Q: What is the target?

A: A bAvd-like domain-containing protein from Aeromonas, possibly just one domain of it.

Q: The target sequence is MANPQKPDPSGVLLVRKYVELAAKLNIYLNHWPHHEKYGLAQQVRTTLYGCYGLMVEGHKRYHKKTTLTQLDVCHEQLRMLLYLAYELGYFAHHKGKSATPNVGERRWMIISNAVDEIGRMIGGWIKREQALTKQ

The starting binder, a 66-residue minibinder, is QPPLTLEDQMQAFMQFLEVVDDNPGSFGFDDDDEDEFDEEDDLLNEFFSEEVEKLLERVEEYLEAD

Here is the predicted structure of the unmutated complex.
């Protein structure tokens, strides 16, 4: 049985995975076309901030189900925005120059794998909370 | 000291990302050599490892405040 006084270790791991993703994305976003600075790149950053806040609040709040549902939706929105950026070729950009197609595909693979892992961790968190609150 | 708030955690996260943004020249090698991409990822993990741990400590403090 989990100790209710201690932070959930899987929750700290989730935050760690998330901030590591955010650091890589923040670097990659700087390479996107300048006209996206206040467009798609801003939307990605706004969504990152929202997910982080929901994730941290989910560990703190007693009524977690609403927060975890909002986190799940927010994370799927992040996935959608990043997939759109991939389809637009932005992961292959570097300050107005195209990197090779292989670089763009590697960056997308790294990001999409991290997004998928985090999504699975959020899903697992939701399942654990449903099991604990069987009402 | 007063308990950490969610606003404090958001500010800490934003400050973490500002540190990352202030160092893009250290990791912007994409123009020259594709092999540097893998080396860049290793450097990113090492360079930000301490900053990640600092941010996680702030998260743990927030979770324990109550």
């Amino acid at each position: 049985m989990a100790n209710p006084q201690k932070p959930d270790p899987s929750g700290v791991l989730l935050v760690r995975k998330y901030v590591e993703l955010a650091a890589k994305l923040n670097i990659y976003l700087n390479h996107w076309p300048h006209h996206e600075k206040y467009g798609l790149a801003q939307q990605v950053r706004t969504t990152l901030y929202g997910c982080y806040g929901l994730m941290v609040e989910g560990h703190k709040r007693y009524h977690k189900k609403t927060t975890l549902t909002q986190l799940d939706v927010c994370h799927e929105q992040l996935r959608m925005l990043l997939y759109l950026a991939y389809e637009l070729g932005y992961f292959a950009h570097h300050k107005g120059k195209s990197a090779t197609p292989n670089v763009g595909e590697r960056r997308w693979m790294i990001i999409s794998n991290a997004v998928d892992e985090i999504g699975r961790m959020i899903g697992g968190w939701i399942k654990r909370e449903q099991a604990l609150t069987k009402q | 000291q007063p308990p950490l708030t969610l606003e404090d955690q958001m500010q800490a996260f934003m400050q973490f990302l500002e540190v990352v943004d202030d160092n893009p020249g250290s990791f912007g090698f994409d123009d020259d050599d594709e092999d540097e991409f893998d080396e860049e990822d290793d450097l990113l993990n090492e360079f930000f490892s301490e900053e990640v741990e600092k941010l996680l400590e702030r998260v743990e403090e927030y979770l324990e405040a109550d």

Where does it sit?

A: Its two helices lie against a mostly helical target surface, where V19, A22, A23, Y49, Y52 and V56 offer nonpolar contact and R16, K60, R106 and R107 supply positive charge. All structures and binding effects here are computed, and none is measured. Each design makes substitutions in the parent, the best binder so far.

Q: Is binding lost with L63I?

A: No, a gain is predicted, and this becomes the parent. In helix 2, leucine touches target H59 and K60, while isoleucine keeps only H59. Binder E40 gains contacts with target I27, H31 and R107, so the benefit may come from a shift in overall fit.

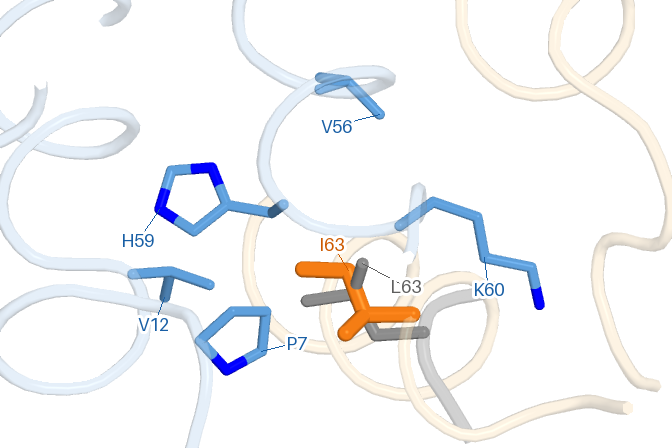
L63I near target H59 and K60, with the old side chain gray, the new one orange and target residues blue. The close-ups each come from a single predicted structure, whose polar contacts are dashed; some don't hold up in repeat predictions, and the text doesn't count them.

Q: Predict the outcome of F16Y+D21A+N45D on complex formation.

A: It is predicted to be strongly disfavoured, with no reliable placement of the binder. In the parent, F16 rests against target V19 and A23, while D21 and N45 hydrogen-bond to target N30 and K24. A hydroxyl may suit that nonpolar patch poorly, but the substitutions aren't separated.

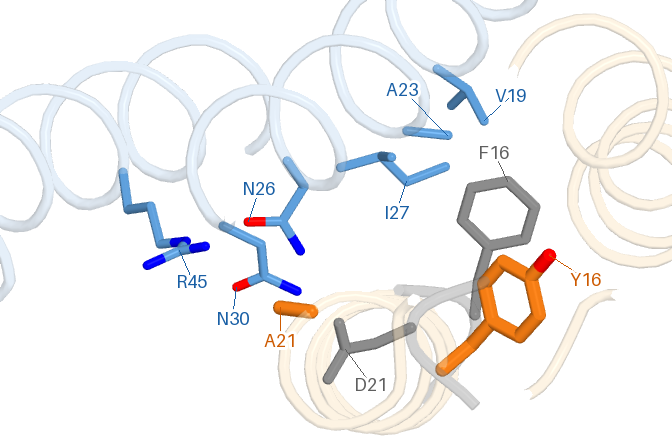
D21A and F16Y near target V19, A23 and N30.

Q: Would V52D+I63Y+A65M bind less well than the parent?

A: Yes, far less well by prediction, and its position becomes uncertain. Binder V52 lies against target R16 and V19, I63 meets H59, and the backbone of A65 bonds to K60. Burying a carboxylate beside V19 could be costly, as could the bulkier tyrosine.

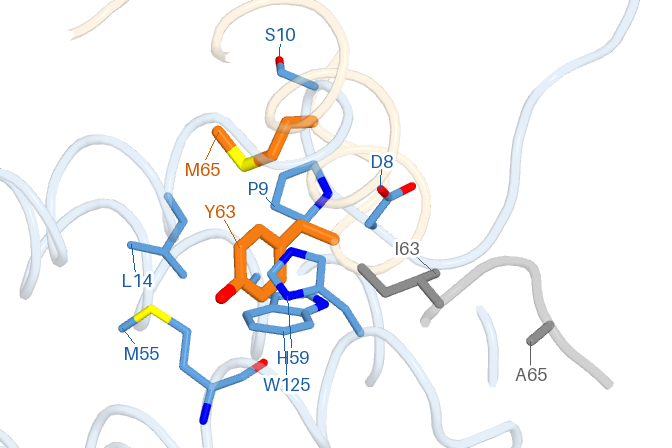
I63Y and A65M overlaid on the earlier design's pose, near target P9, M55 and H59.

Q: Is binding lost with L17G?

A: Yes, predicted binding declines sharply, leaving no trustworthy pose. L17, in helix 1, nestles against target A22, N26 and Y49, and its backbone hydrogen-bonds to N26. Glycine removes the side chain and tends to loosen helices, and either effect could explain the loss.

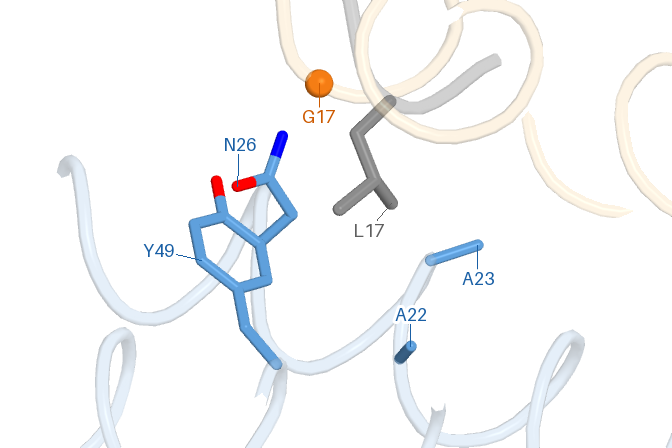
L17G overlaid on the earlier design's pose, near target A22, N26 and Y49.

Q: How does M10E+E60R+A65L affect complex formation?

A: The model strongly disfavours it. Binder M10 lies against target Y49 and Y52, whereas glutamate only grazes Y52 and G53. Position 60 still meets target V12, but position 65 loses its backbone bond to K60. Putting charge against the aromatic rings is a plausible cause.

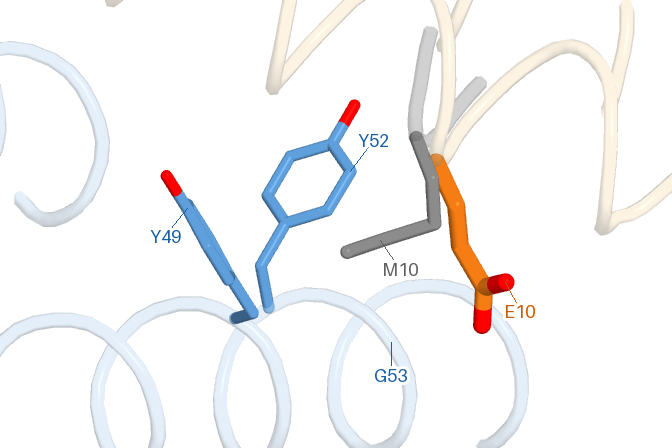
M10E near target Y49, Y52 and G53.

Q: Would M10V+F13W+E34S bind less well than the parent?

A: Yes, much weaker binding is expected, with no dependable pose. Binder M10 and F13 share target Y49 and Y52, and E34 touches target T100. Valine may fall short of the tyrosines while tryptophan crowds them, though neither is tested alone.

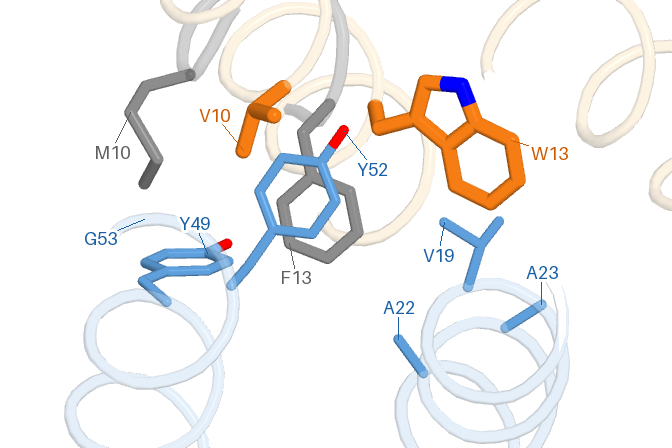
F13W and M10V overlaid on the earlier design's pose, near target A22, Y49 and Y52.

Q: Is binding lost with V52I+E53Q+I63M?

A: Yes, the predicted decline is large, and the binder finds no clear position. Glutamine cannot keep E53's salt bridge with target R16. Isoleucine adds bulk by target V19, and methionine brings a more flexible chain to H59. Any of these could contribute.

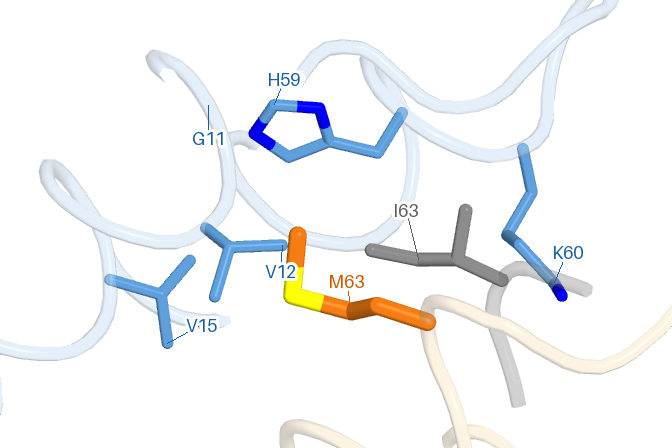
I63M near target V12, H59 and K60.

Q: Predict the outcome of V52F on complex formation.

A: It is predicted to be strongly disfavoured, with no convincing pose. This lone substitution suggests that the space against target R16 and V19 is too tight for a ring. Crowding would also fit the V52I design, while V52D raises a separate problem of charge.

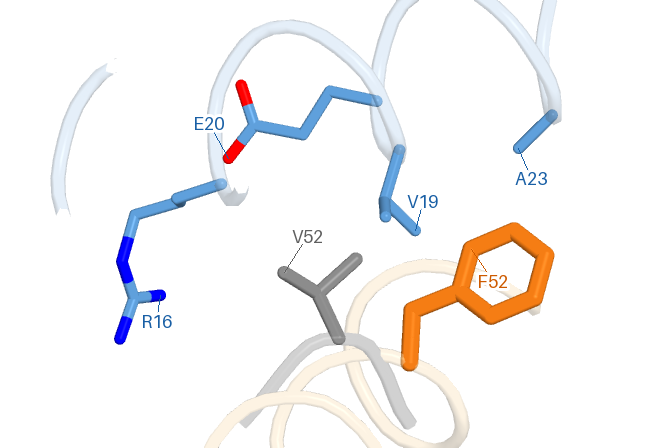
V52F near target R16, V19, E20 and A23.

Q: Would I63F bind less well than the parent?

A: Yes, less well in the model. The ring keeps target H59 and also reaches P7, V12 and V56, but binder L6 loses V56 and E40 loses I27. Extra contact in one place seems to disturb the fit elsewhere.

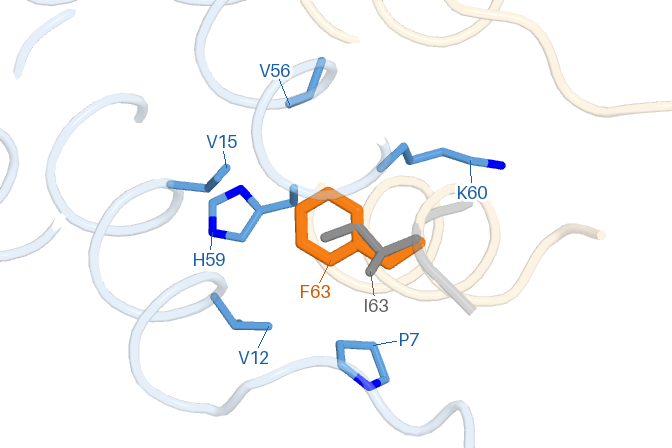
I63F near target P7, V12, V56 and H59.

Q: Is binding lost with D21A+G28E+D38E?

A: No, it is predicted to improve, making this the parent. Position 21 gives up its hydrogen bond to target N30, position 38 loses its salt bridge to R106, and loop residue E28 makes no lasting contact. Binder F13 and L17 gain target V19 and A23, so helix 1 may sit better, although V20 loses contact. The contacts don't clearly explain the gain.

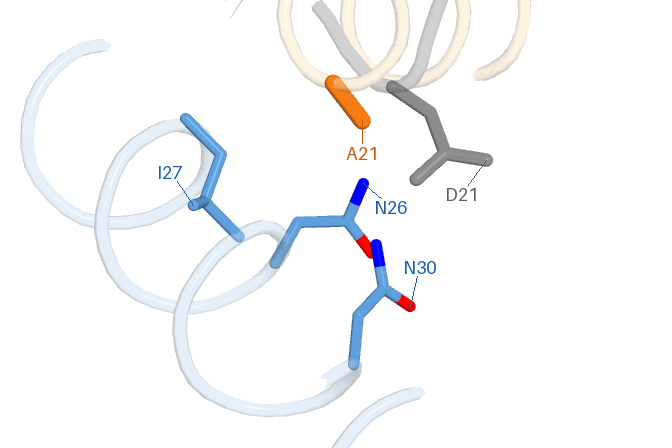
D21A near target N26, I27 and N30.

Q: What does F48I+V52A+E60V do to complex formation?

A: The prediction favours it, and it becomes the parent. Binder I48 keeps target E20 and A23 and adds K24, to which binder N45 now hydrogen-bonds. A52 only brushes target V19 and E20, while V60 offers V12 a nonpolar partner. Smaller side chains may let helix 2 settle, but no single substitution can take credit.

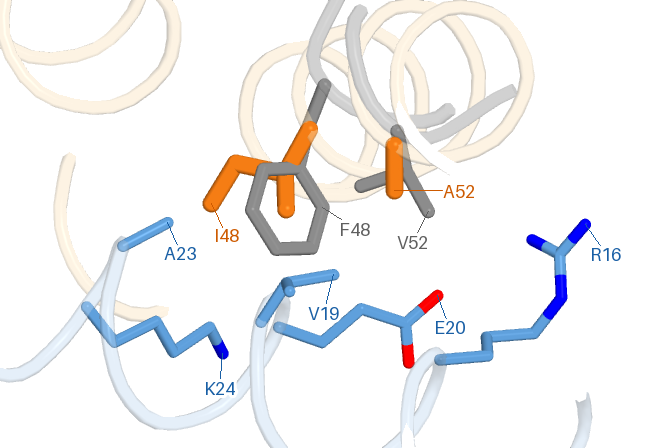
F48I and V52A near target V19, E20, A23 and K24.

Q: Would L6H+N45E+L56V bind less well than the parent?

A: Yes, weaker binding is predicted. Position 6 trades target V56 for G53 and E57, and the shorter valine at 56 keeps target V15 and R16 but loses V12. Binder E45 forms a salt bridge with target K24, which apparently cannot offset the lost nonpolar contact.

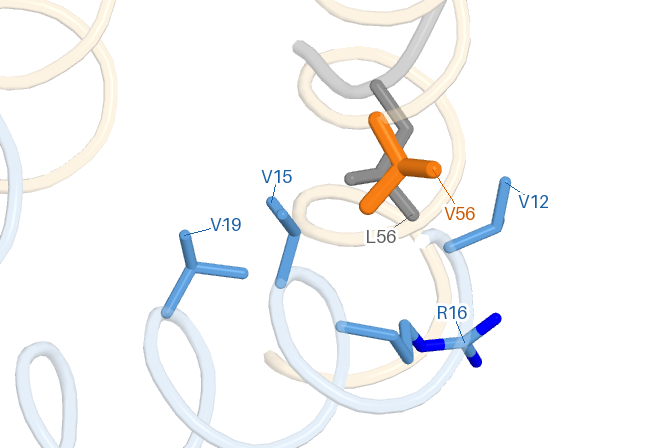
L56V near target V12, V15 and R16.

Q: Is binding lost with F13H+E36M+L56Y?

A: Yes, computed binding falls steeply and the pose becomes unreliable. Binder F13 sits among target V19, A22, Y49 and Y52, a setting likely to suit polar histidine poorly. Tyrosine may also overfill L56's place by target V12, V15 and R16. E36 has no stable contact to lose.

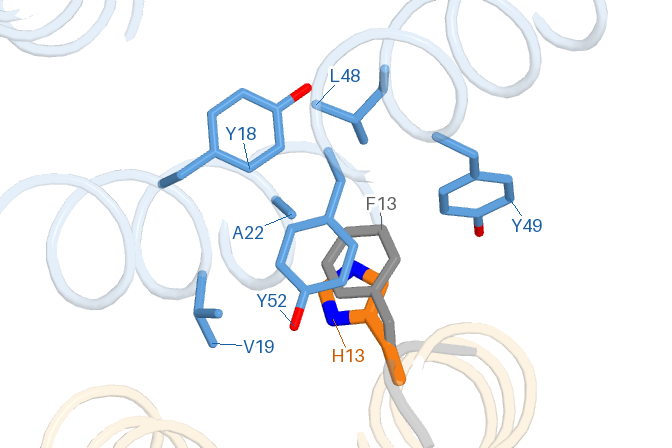
F13H near target V19, A22, Y49 and Y52.

Q: Predict the outcome of V20T+P24S+F37L+N45D on complex formation.

A: It is predicted to be favoured, giving a new parent. Binder T20 keeps target A23. Positions 24 and 37, disengaged in the parent, now make contact: S24 with target I27, and L37 with H94, T100 and V103. D45 turns the hydrogen bond to target K24 into a salt bridge. With D21A and N45D both carried forward, F16Y is the likelier culprit in their earlier combination, although the background differs.

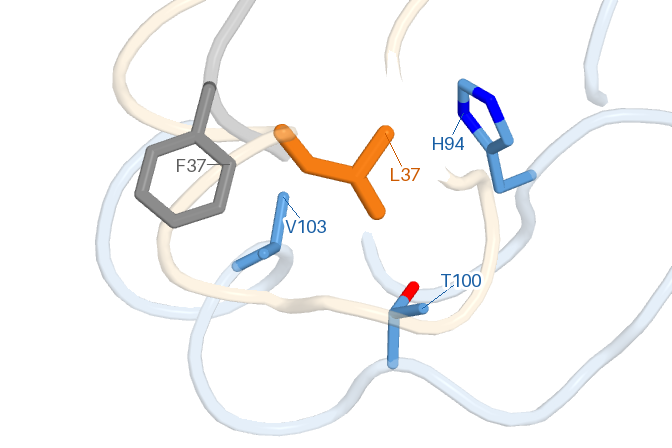
F37L near target H94, T100 and V103.

Q: Would E40L+E53D+D66Q bind less well than the parent?

A: No, it is expected to bind better, and it becomes the parent. Binder D53 preserves the salt bridge to target R16, while L40 and Q66 make no persistent contact. In the binder's loop, E28 and the F29 backbone gain hydrogen bonds to target H31 and H94 as D31 releases H94 and K95. The benefit may be indirect.

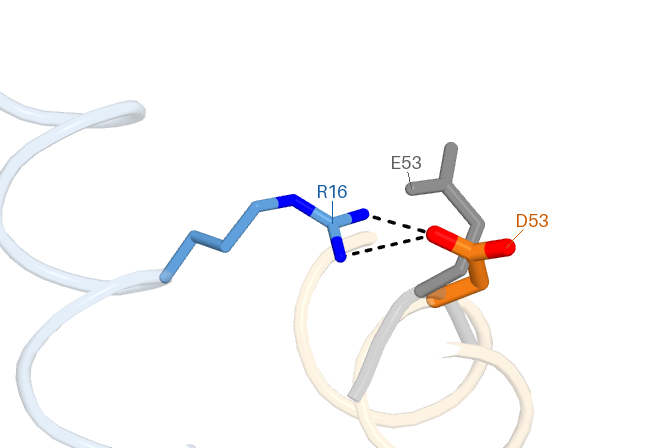
E53D beside target R16.

Q: Is binding lost with E34V+L55V+L56A?

A: Yes, a large decline is predicted. Position 34 loses its hydrogen bond to target N102 and touches T100 instead. Binder V55 still reaches target V19, but A56 loses V15 and keeps only R16. Binder E28 also lets go of target H31 and H94. Reduced nonpolar contact and lost hydrogen bonds probably both matter.

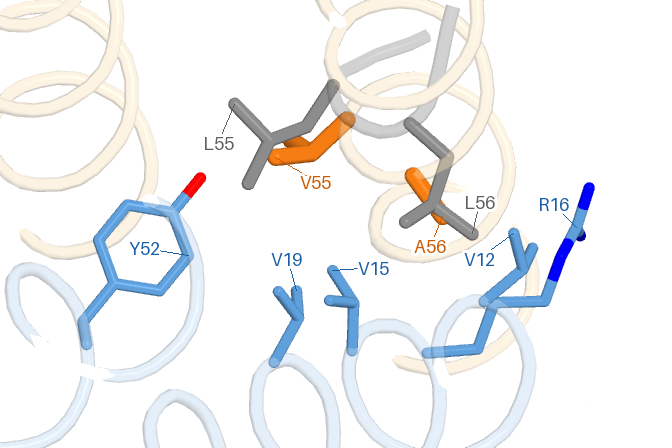
L56A and L55V near target V15, R16 and V19.

Q: How does M14Y+S24I+Y62F affect complex formation?

A: The model disfavours it. Positions 14 and 24 keep their target partners, Y49 and I27. Binder F62 still meets target V56 and K60 but lacks the hydroxyl that bonds to E57. The loop's bonds to target H31 and H94 also disappear, so the hydroxyl may be only part of the reason.

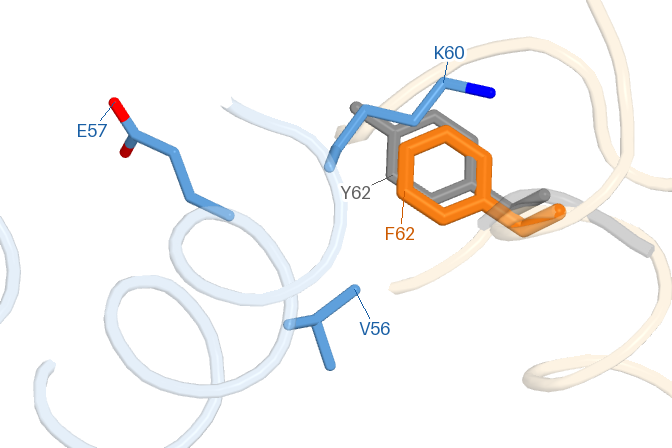
Y62F near target V56, E57 and K60.

Q: Which design is best overall?

A: The one completed by E40L+E53D+D66Q, which also carries L63I, D21A+G28E+D38E, F48I+V52A+E60V and V20T+P24S+F37L+N45D. It is predicted to bind far better than the starting binder, with a confidently modelled interface.

Its sequence is QPPLTLEDQMQAFMQFLEVTADNSGSFEFDDDDEDELEELDDLLDEFISEEADKLLERVVEYIEAQ

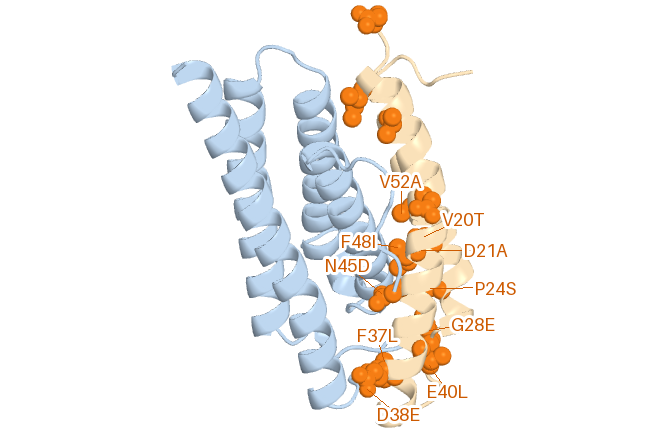
The whole final complex, with the target pale blue, the binder pale orange and side chains that differ from the start as orange spheres.

Q: What does this target want from a binder?

A: The predictions favour a nonpolar helix 1 face, with binder M10, F13, F16 and L17 covering target V19, A22, A23, Y49 and Y52, and L6 against V56. On helix 2, they favour medium-sized aliphatic residues at 37, 48, 55, 56 and 63, a small one at 52, and tyrosine at 62.

Around that core, they favour acidic binder residues at 41, 45 and 53, facing target R106, K24 and R16, with hydrogen bonds from binder E28 and E34 to target H31 and N102.

The clearest things to avoid, each tested alone, are glycine at 17 and phenylalanine at 52 or 63. Combined substitutions also argue, less directly, against making binder positions 10, 13 or 16 more polar, or replacing L56 with something shorter or bulkier.